Student: How does a binder grip a surface where positively charged arginines surround a nonpolar patch of valines and prolines? That is the problem on this bacterial HxlR-family transcriptional regulator.

The target sequence is: MKTFLHEGICPIRDILSRLGDKWSLLVLTTLYSNGTMRFNDIQRSLGDISQRMLTVTLRSLEADGLVHREVYPEVPPRVEYRLTDSGGI

The starting nanobody is: QVQLQESGGGLVQAGGSLRLSCAASGSIFSDSSMGWYRQAPGKEREFVATILRSGRTFYADSVKGRFTISRDNAKNTVYLQMNSLKPEDTAVYYCAVYLFDGQFGEEDADYWGQGTQVTVSS

This is the structural model for those sequences.
């Protein structure tokens, strides 16, 4: 992530956009570093994210095509998350 | 906040059918996944079926082909249609709600119903 500061000006819209993406960036970084993870492992790695916020974040990243959610037909079903990029993480 | 009420249990002869219902109070039903567990006397609670918020369904091997889970979001209700019942299906059946998308085990349920008894006689 590049700094958004530009010529000493930091517009409120840019700050709010960055703050609104905080959890998205942290989830993406975590998945990039660790590969495929389960929900609770992601939450534990981030530390202070709530289950609700992580759910909203993962749903948004999946909708944006950045995260893949895999549901395995185990009993009960098991869910894992990974990045969708072509890097083959 | 969410209260679950199961109904539809009872006594039925082997080979018979029952339909369980679980009505949920609250406005979050369509954003939730739902499941059914059962517990026979002296045994641990076991997984029966799950329906995800997407509509995908999953079943324990012991009930696959005989049981069907479905949901009606307009009525905030999940159903378990149980066909070809066997004495081994005798148990208290509990419905569960999962508010979050990640884990659907017994320990991951956010809410449980009080249970409804199903007894299958030979």
């Amino acid at each position: 992530m590049k700094t958004f500061l530009h010529e000493g000006i930091c517009p409120i819209r840019d700050i709010l956009s960055r703050l609104g993406d905080k959890w998205s960036l942290l989830v993406l970084t975590t998945l990039y570093s660790n590969g495929t993870m389960r929900f609770n492992d992601i939450q534990r790695s981030l530390g202070d994210i709530s289950q609700r916020m992580l759910t909203v974040t993962l749903r948004s990243l999946e909708a944006d095509g950045l995260v893949h959610r895999e549901v395995y037909p185990e009993v009960p079903p098991r869910v894992e998350y990974r990045l969708t990029d072509s890097g083959g993480i | 906040q969410v209260q679950l009420q199961e109904s539809g249990g009872g006594l039925v002869q082997a080979g018979g059918s029952l339909r369980l219902s679980c009505a949920a109070s609250g406005s979050i039903f369509s954003d939730s996944s739902m499941g059914w567990y059962r517990q026979a006397p002296g045994k641990e609670r076991e997984f029966v079926a799950t329906i995800l918020r997407s509509g995908r369904t999953f079943y324990a091997d012991s009930v696959k082909g005989r049981f069907t889970i479905s949901r009606d979001n307009a009525k905030n209700t999940v159903y378990l249609q149980m066909n070809s019942l066997k004495p081994e299906d005798t148990a208290v059946y509990y419905c569960a709600v999962y508010l979050f998308d990640g884990q659907f085990g017994e320990e991951d349920a956010d809410y449980w119903g009080q249970g409804t008894q199903v007894t299958v006689s030979s």

Tutor: Numbering runs sequentially along each chain, not by an antibody scheme. All structures and effects here come from computation, not experiment. At the start, binder F47 in the framework, T50, L52 and F58 in CDR2, and F104 in CDR3 cover the patch formed by target V71, P73, V75, P76, P77 and V79. Binder D101 makes a salt bridge with R59, on a target helix.

Student: What does T50→D/R56→Y/F58→H/Y59→F do in CDR2?

Tutor: It is predicted to destabilize the complex greatly, leaving no reliable pose. Binder T50 lay against target P77 and F58 against V71, P73 and P77, while R56 and Y59 only grazed the target. Charged and polar groups may suit that patch poorly, but no substitution is isolated.

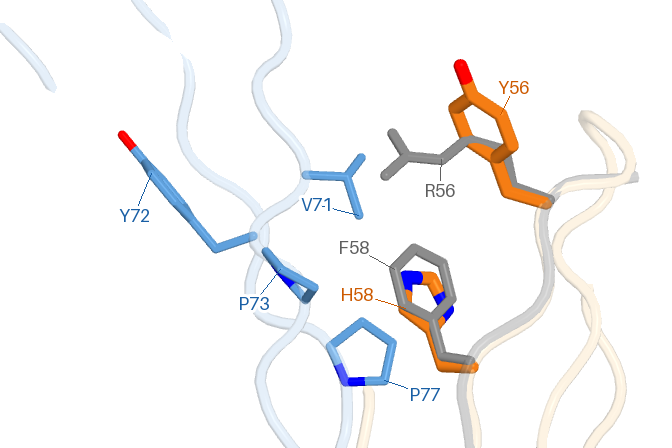
F58→H and R56→Y, laid onto the earlier pose near target V71, P73 and P77, with old side chains gray, new ones orange and target residues blue. Dashes in these pictures mark polar contacts in a single prediction; the text counts only contacts that most of the models share.

Student: And F104→L in CDR3?

Tutor: This is predicted to stabilize the complex, and it becomes the current lead. Leucine keeps the ring's nonpolar contacts with target P77 and V79. Binder D101 now rests against target T55 and R69, trading a backbone hydrogen bond to R69 for one to T55. The smaller side chain may let this version of the loop settle differently.

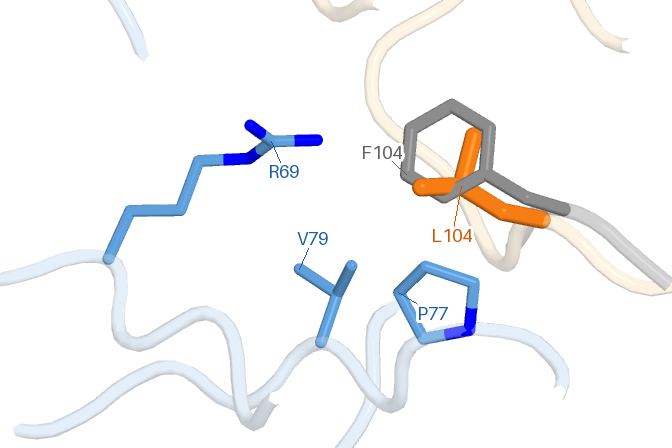
F104→L with target R69, P77 and V79.

Student: What about D101→R, also in CDR3?

Tutor: Strong destabilization is predicted, and the placement becomes uncertain. The aspartate paired with target R59 and lay against R69. An arginine there removes the salt bridge and probably repels both.

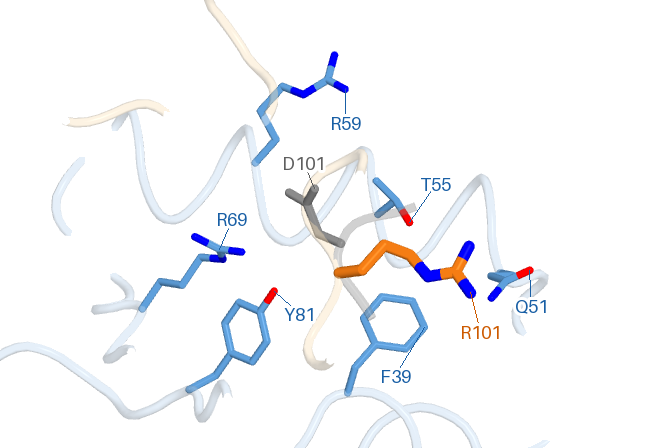
D101→R with target T55, R59 and R69.

Student: Next door, G102→D?

Tutor: That too is predicted to destabilize the complex severely, with no trustworthy pose. The glycine only brushed target F39, R69 and V79. Perhaps the loop, in its present form, cannot accommodate an aspartate.

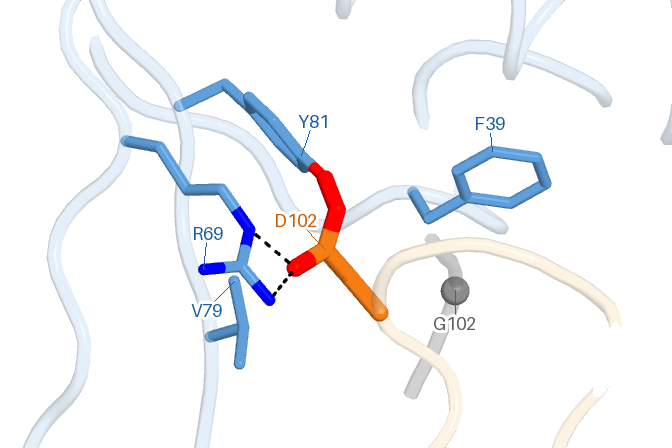
G102→D with target F39, R69 and V79.

Student: How does F58→I/L104→H/G105→D/D108→L fare?

Tutor: The prediction is a large loss of stability and no dependable pose. Binder F58 and L104 both covered target P77, while G105 and D108 in CDR3 were peripheral. Losing nonpolar cover is a plausible cause, though the substitutions cannot be separated.

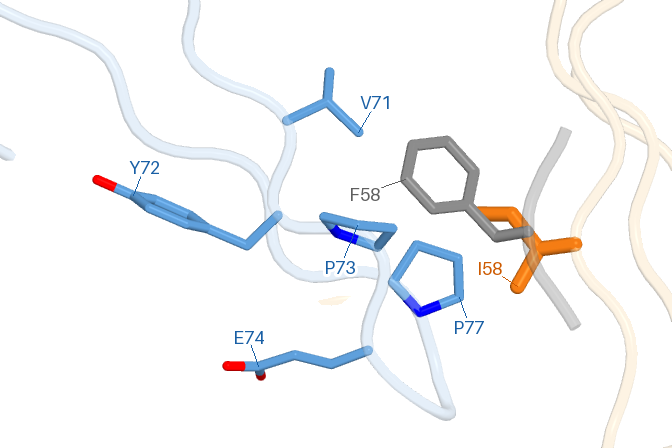
F58→I with target V71, P73 and P77.

Student: What happens with S54→D/F100→K, in CDR2 and CDR3?

Tutor: The pair is predicted to destabilize the complex. Binder S54 had no steady contact, and D54 hardly reaches target R69. F100 lay along target Q51 and R52, whereas the lysine meets F39 and Q51. Binder L104 also loses target V79, and these losses may outweigh a new salt bridge from binder R53 to target E62.

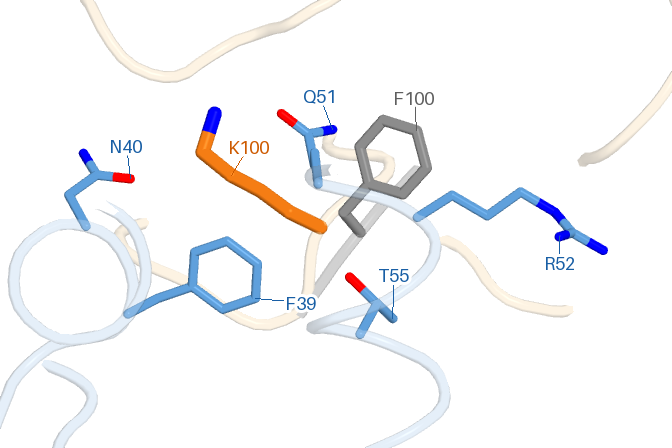
F100→K with target F39, Q51 and R52.

Student: And R53→Y/S54→D, both in CDR2?

Tutor: Together they are predicted to stabilize the complex, and both join the current lead. Binder R53 sat against target R59, like charge beside like. The neutral tyrosine lies against R59 and R69, and D54 now forms a salt bridge with R69. Relieved repulsion and added attraction probably both help, though neither is isolated.

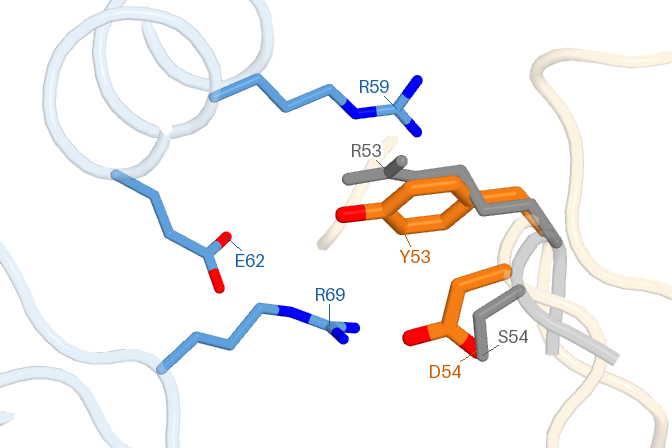
R53→Y and S54→D with target R59, E62 and R69.

Student: Back in CDR3, what of Q103→R/L104→F?

Tutor: The complex is predicted to be less stable, and the pose shifts. Binder Q103 touched target R38 and N40; the arginine sits by R38 and R78, possibly at an electrostatic cost. F104 adds target V79 and a backbone hydrogen bond with P77, but binder F100 loses target R52.

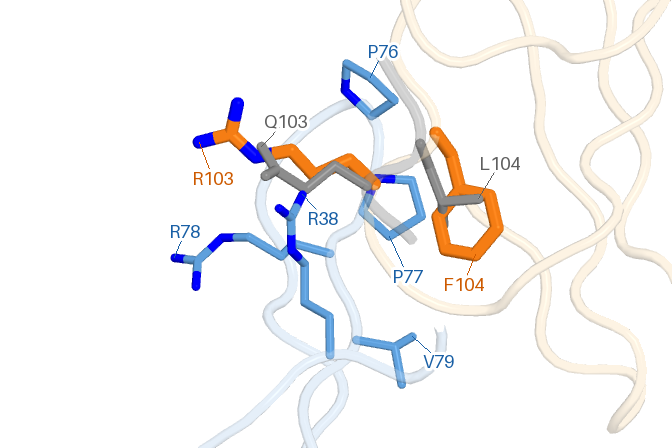
Q103→R and L104→F with target R38, P77, R78 and V79, the old binder laid onto the new pose.

Student: Then G102→D/Q103→R?

Tutor: This is predicted to destabilize the complex sharply, and no pose is credible. Binder G102 skimmed target F39 and N40, beside Q103's contacts with R38 and N40. Adding the arginine evidently does not suffice to accommodate the aspartate.

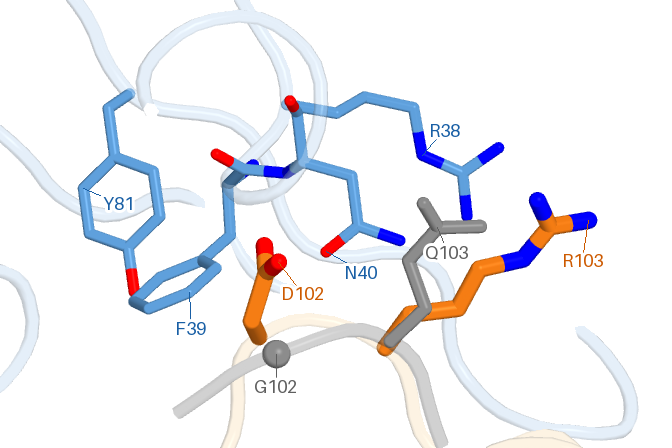
G102→D and Q103→R, laid onto the earlier pose near target R38, F39 and N40.

Student: What does F100→K do alone?

Tutor: A large destabilization is predicted. The lysine keeps target Q51 but gives up R52, and binder D101 leaves target T55 while gaining a salt bridge with R69. In this loop, the ring seems to supply packing that lysine does not replace.

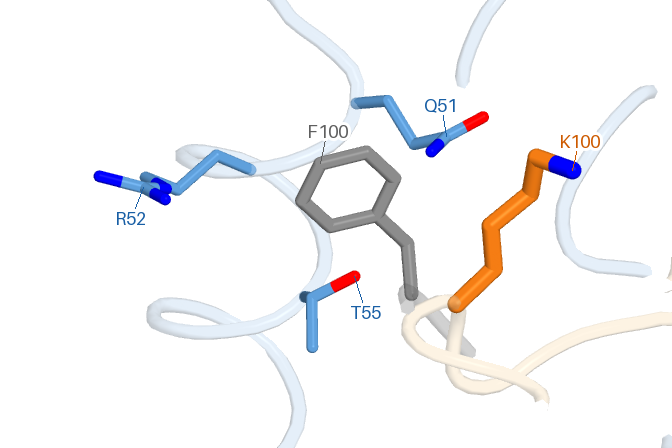
F100→K with target Q51, R52 and T55.

Student: And F100→K/G102→D/Q103→R/L104→F?

Tutor: That combination is predicted to stabilize the complex greatly, and it becomes the current lead. Where glycine hardly touched, binder D102 forms a salt bridge with target R38, hydrogen bonds to the backbone of F39 and N40, and a backbone-to-backbone bond with V79. A carboxylate suits both an arginine and exposed backbone NH groups. Binder K100 moves to target F39, R103 lies against R38 despite their like charges, and F104 covers P77 and V79. Binder D101 gains a salt bridge with target R69, and D31 in CDR1 gains one with R52.

Each substitution was unfavorable in smaller sets on the same lead, so they appear to cooperate, perhaps by reshaping the loop.

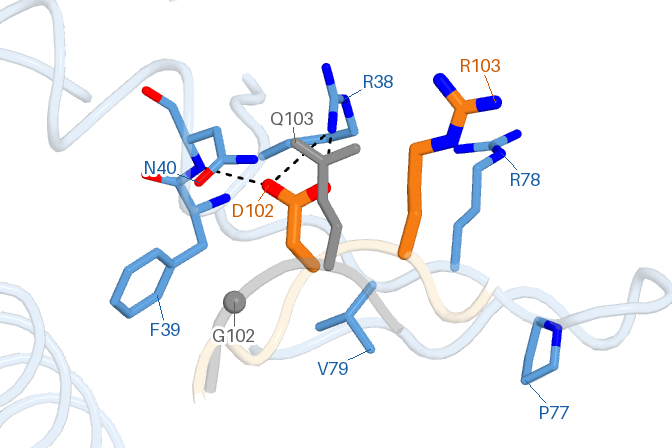
G102→D and Q103→R with target R38, F39, N40 and V79.

Student: What follows from R56→L/Y59→W/K100→E/D101→E?

Tutor: It is predicted to destabilize the complex considerably. Binder L56 keeps target V71, W59 stays peripheral, and E100 adds a hydrogen bond to target N40. E101 still pairs with target R69 but loses the aspartate's contact with V79. Binder D31 also loses its bonds to target R52 and R59, which may matter, but no single cause stands out.

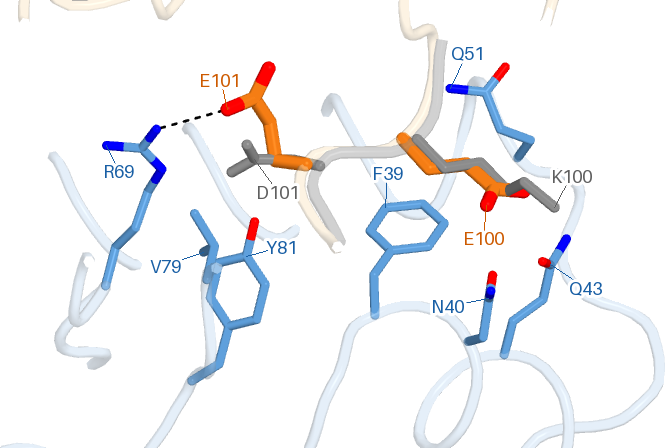
D101→E and K100→E with target F39, N40, R69 and V79.

Student: How about Y53→L/D102→E?

Tutor: Here the prediction is destabilization. Binder L53 keeps target R69 but loses R59. E102 retains the backbone hydrogen bonds, yet no longer forms the salt bridge with target R38, perhaps because it is too long. Either loss could be responsible.

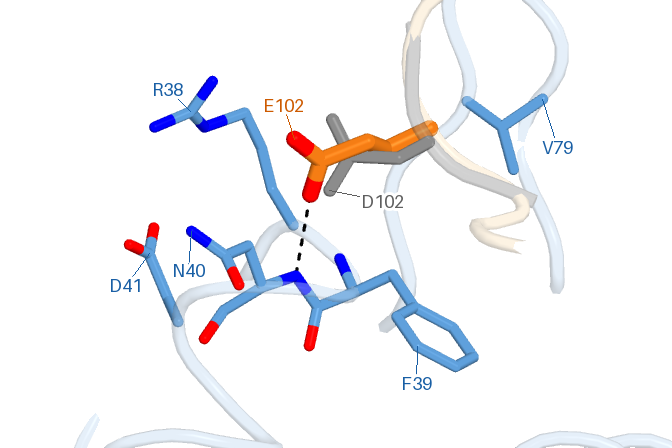
D102→E with target R38, F39, N40 and V79.

Student: And Y53→K/Y59→F/L99→W/R103→T?

Tutor: These are predicted to destabilize the complex markedly. Binder K53 replaces the ring's packing with a positive charge near target R59. W99 loses the backbone hydrogen bond that L99 made to target Q51, T103 moves from target R38 to R78, and F59 remains marginal. Repulsion at 53 would fit the earlier result there, but it is not isolated.

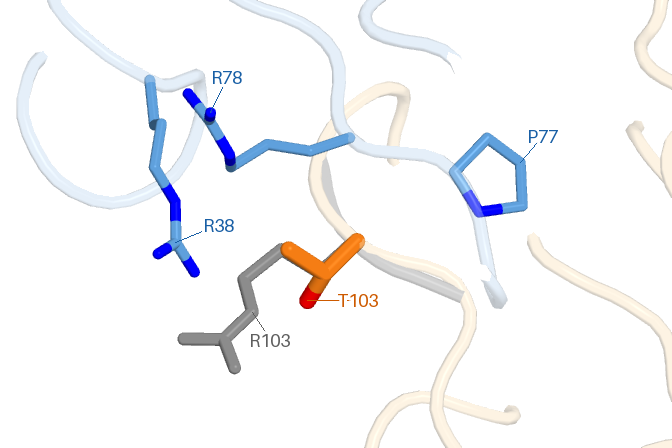
R103→T with target R38, P77 and R78.

Student: What does D102→N do?

Tutor: It is predicted to destabilize the complex. Asparagine is similar in size and keeps the bonds to the backbone of target F39, N40 and V79, but the salt bridge with R38 becomes a plain hydrogen bond. That suggests the charge itself contributes.

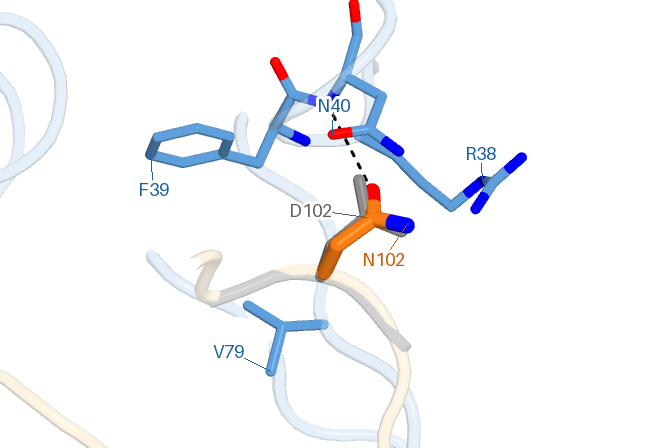
D102→N with target R38, F39, N40 and V79.

Student: What about L52→K/Y53→I/Y59→F/K100→E?

Tutor: Stability is predicted to fall steeply, with no convincing pose. Binder L52 lay against target V71, Y53 against R59 and R69, and K100 against F39, while Y59 was marginal. A lysine beside a valine on a positive surface looks unsuitable, though the other substitutions may contribute.

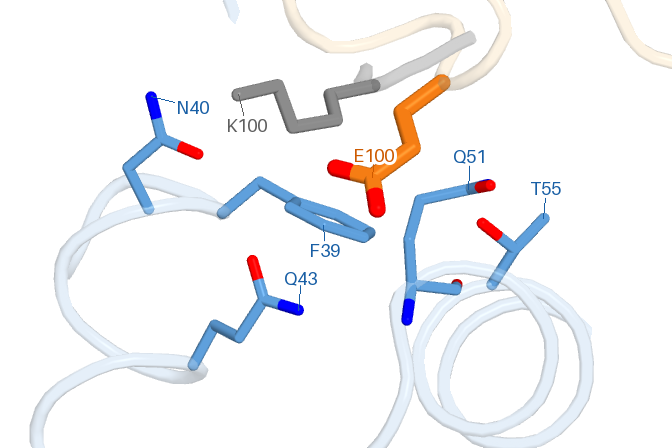
K100→E, laid onto the earlier pose near target F39, N40 and Q51.

Student: And F58→Y in CDR2?

Tutor: Stability is predicted to be essentially unchanged, so the current lead stays. Tyrosine covers target V71, P73 and P77 just as phenylalanine does, and its hydroxyl apparently adds little.

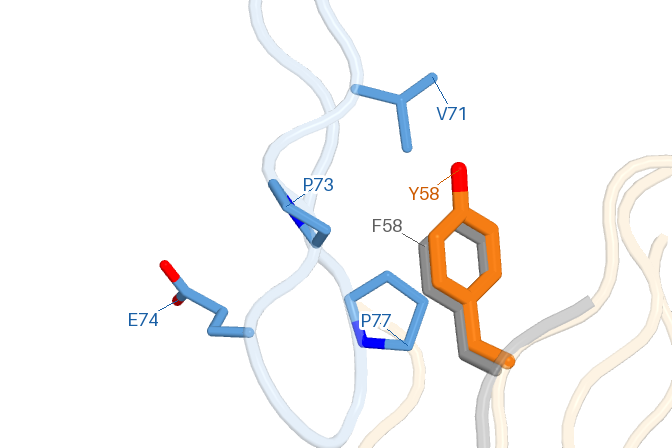
F58→Y with target V71, P73 and P77.

Student: Which design comes out best overall?

Tutor: The one from round eleven, which is predicted to form a far more stable complex than the start, with a confidently modelled interface. It carries R53→Y/S54→D/F100→K/G102→D/Q103→R, and position 104 is phenylalanine again.

Its sequence is: QVQLQESGGGLVQAGGSLRLSCAASGSIFSDSSMGWYRQAPGKEREFVATILYDGRTFYADSVKGRFTISRDNAKNTVYLQMNSLKPEDTAVYYCAVYLKDDRFGEEDADYWGQGTQVTVSS

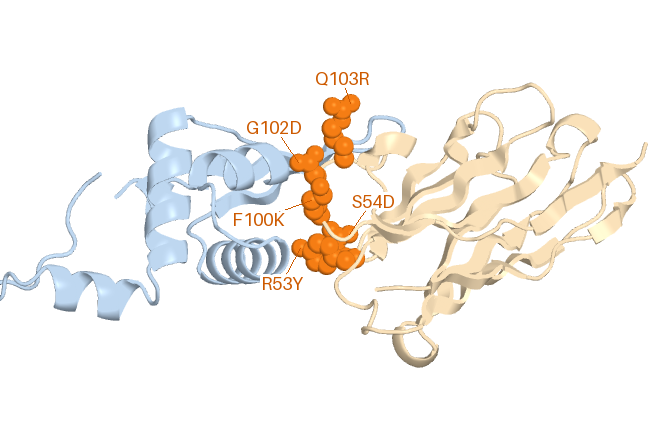
The final complex, with the target pale blue, the binder pale orange and side chains that differ from the start as orange spheres.

Student: So what does this target want from a binder?

Tutor: The predictions favor carboxylates placed at its arginines: binder D31 at target R52 and R59, D54 and D101 at R69, and D102 at R38 and the neighboring backbone. At 102, aspartate is preferred to asparagine, but it helps only in the loop that also carries K100, R103 and F104. They also favor a neutral ring at 53 against target R59 and R69, and largely nonpolar cover of the valines and prolines from binder F47, T50, L52, F104 and either phenylalanine or tyrosine at 58.

They argue against arginine at 101 and, less conclusively, against positive charge at 53 or charged groups facing the nonpolar patch. Avoid relying on net charge alone, or judging CDR3 substitutions only one at a time, since their predicted effects depend on their neighbors.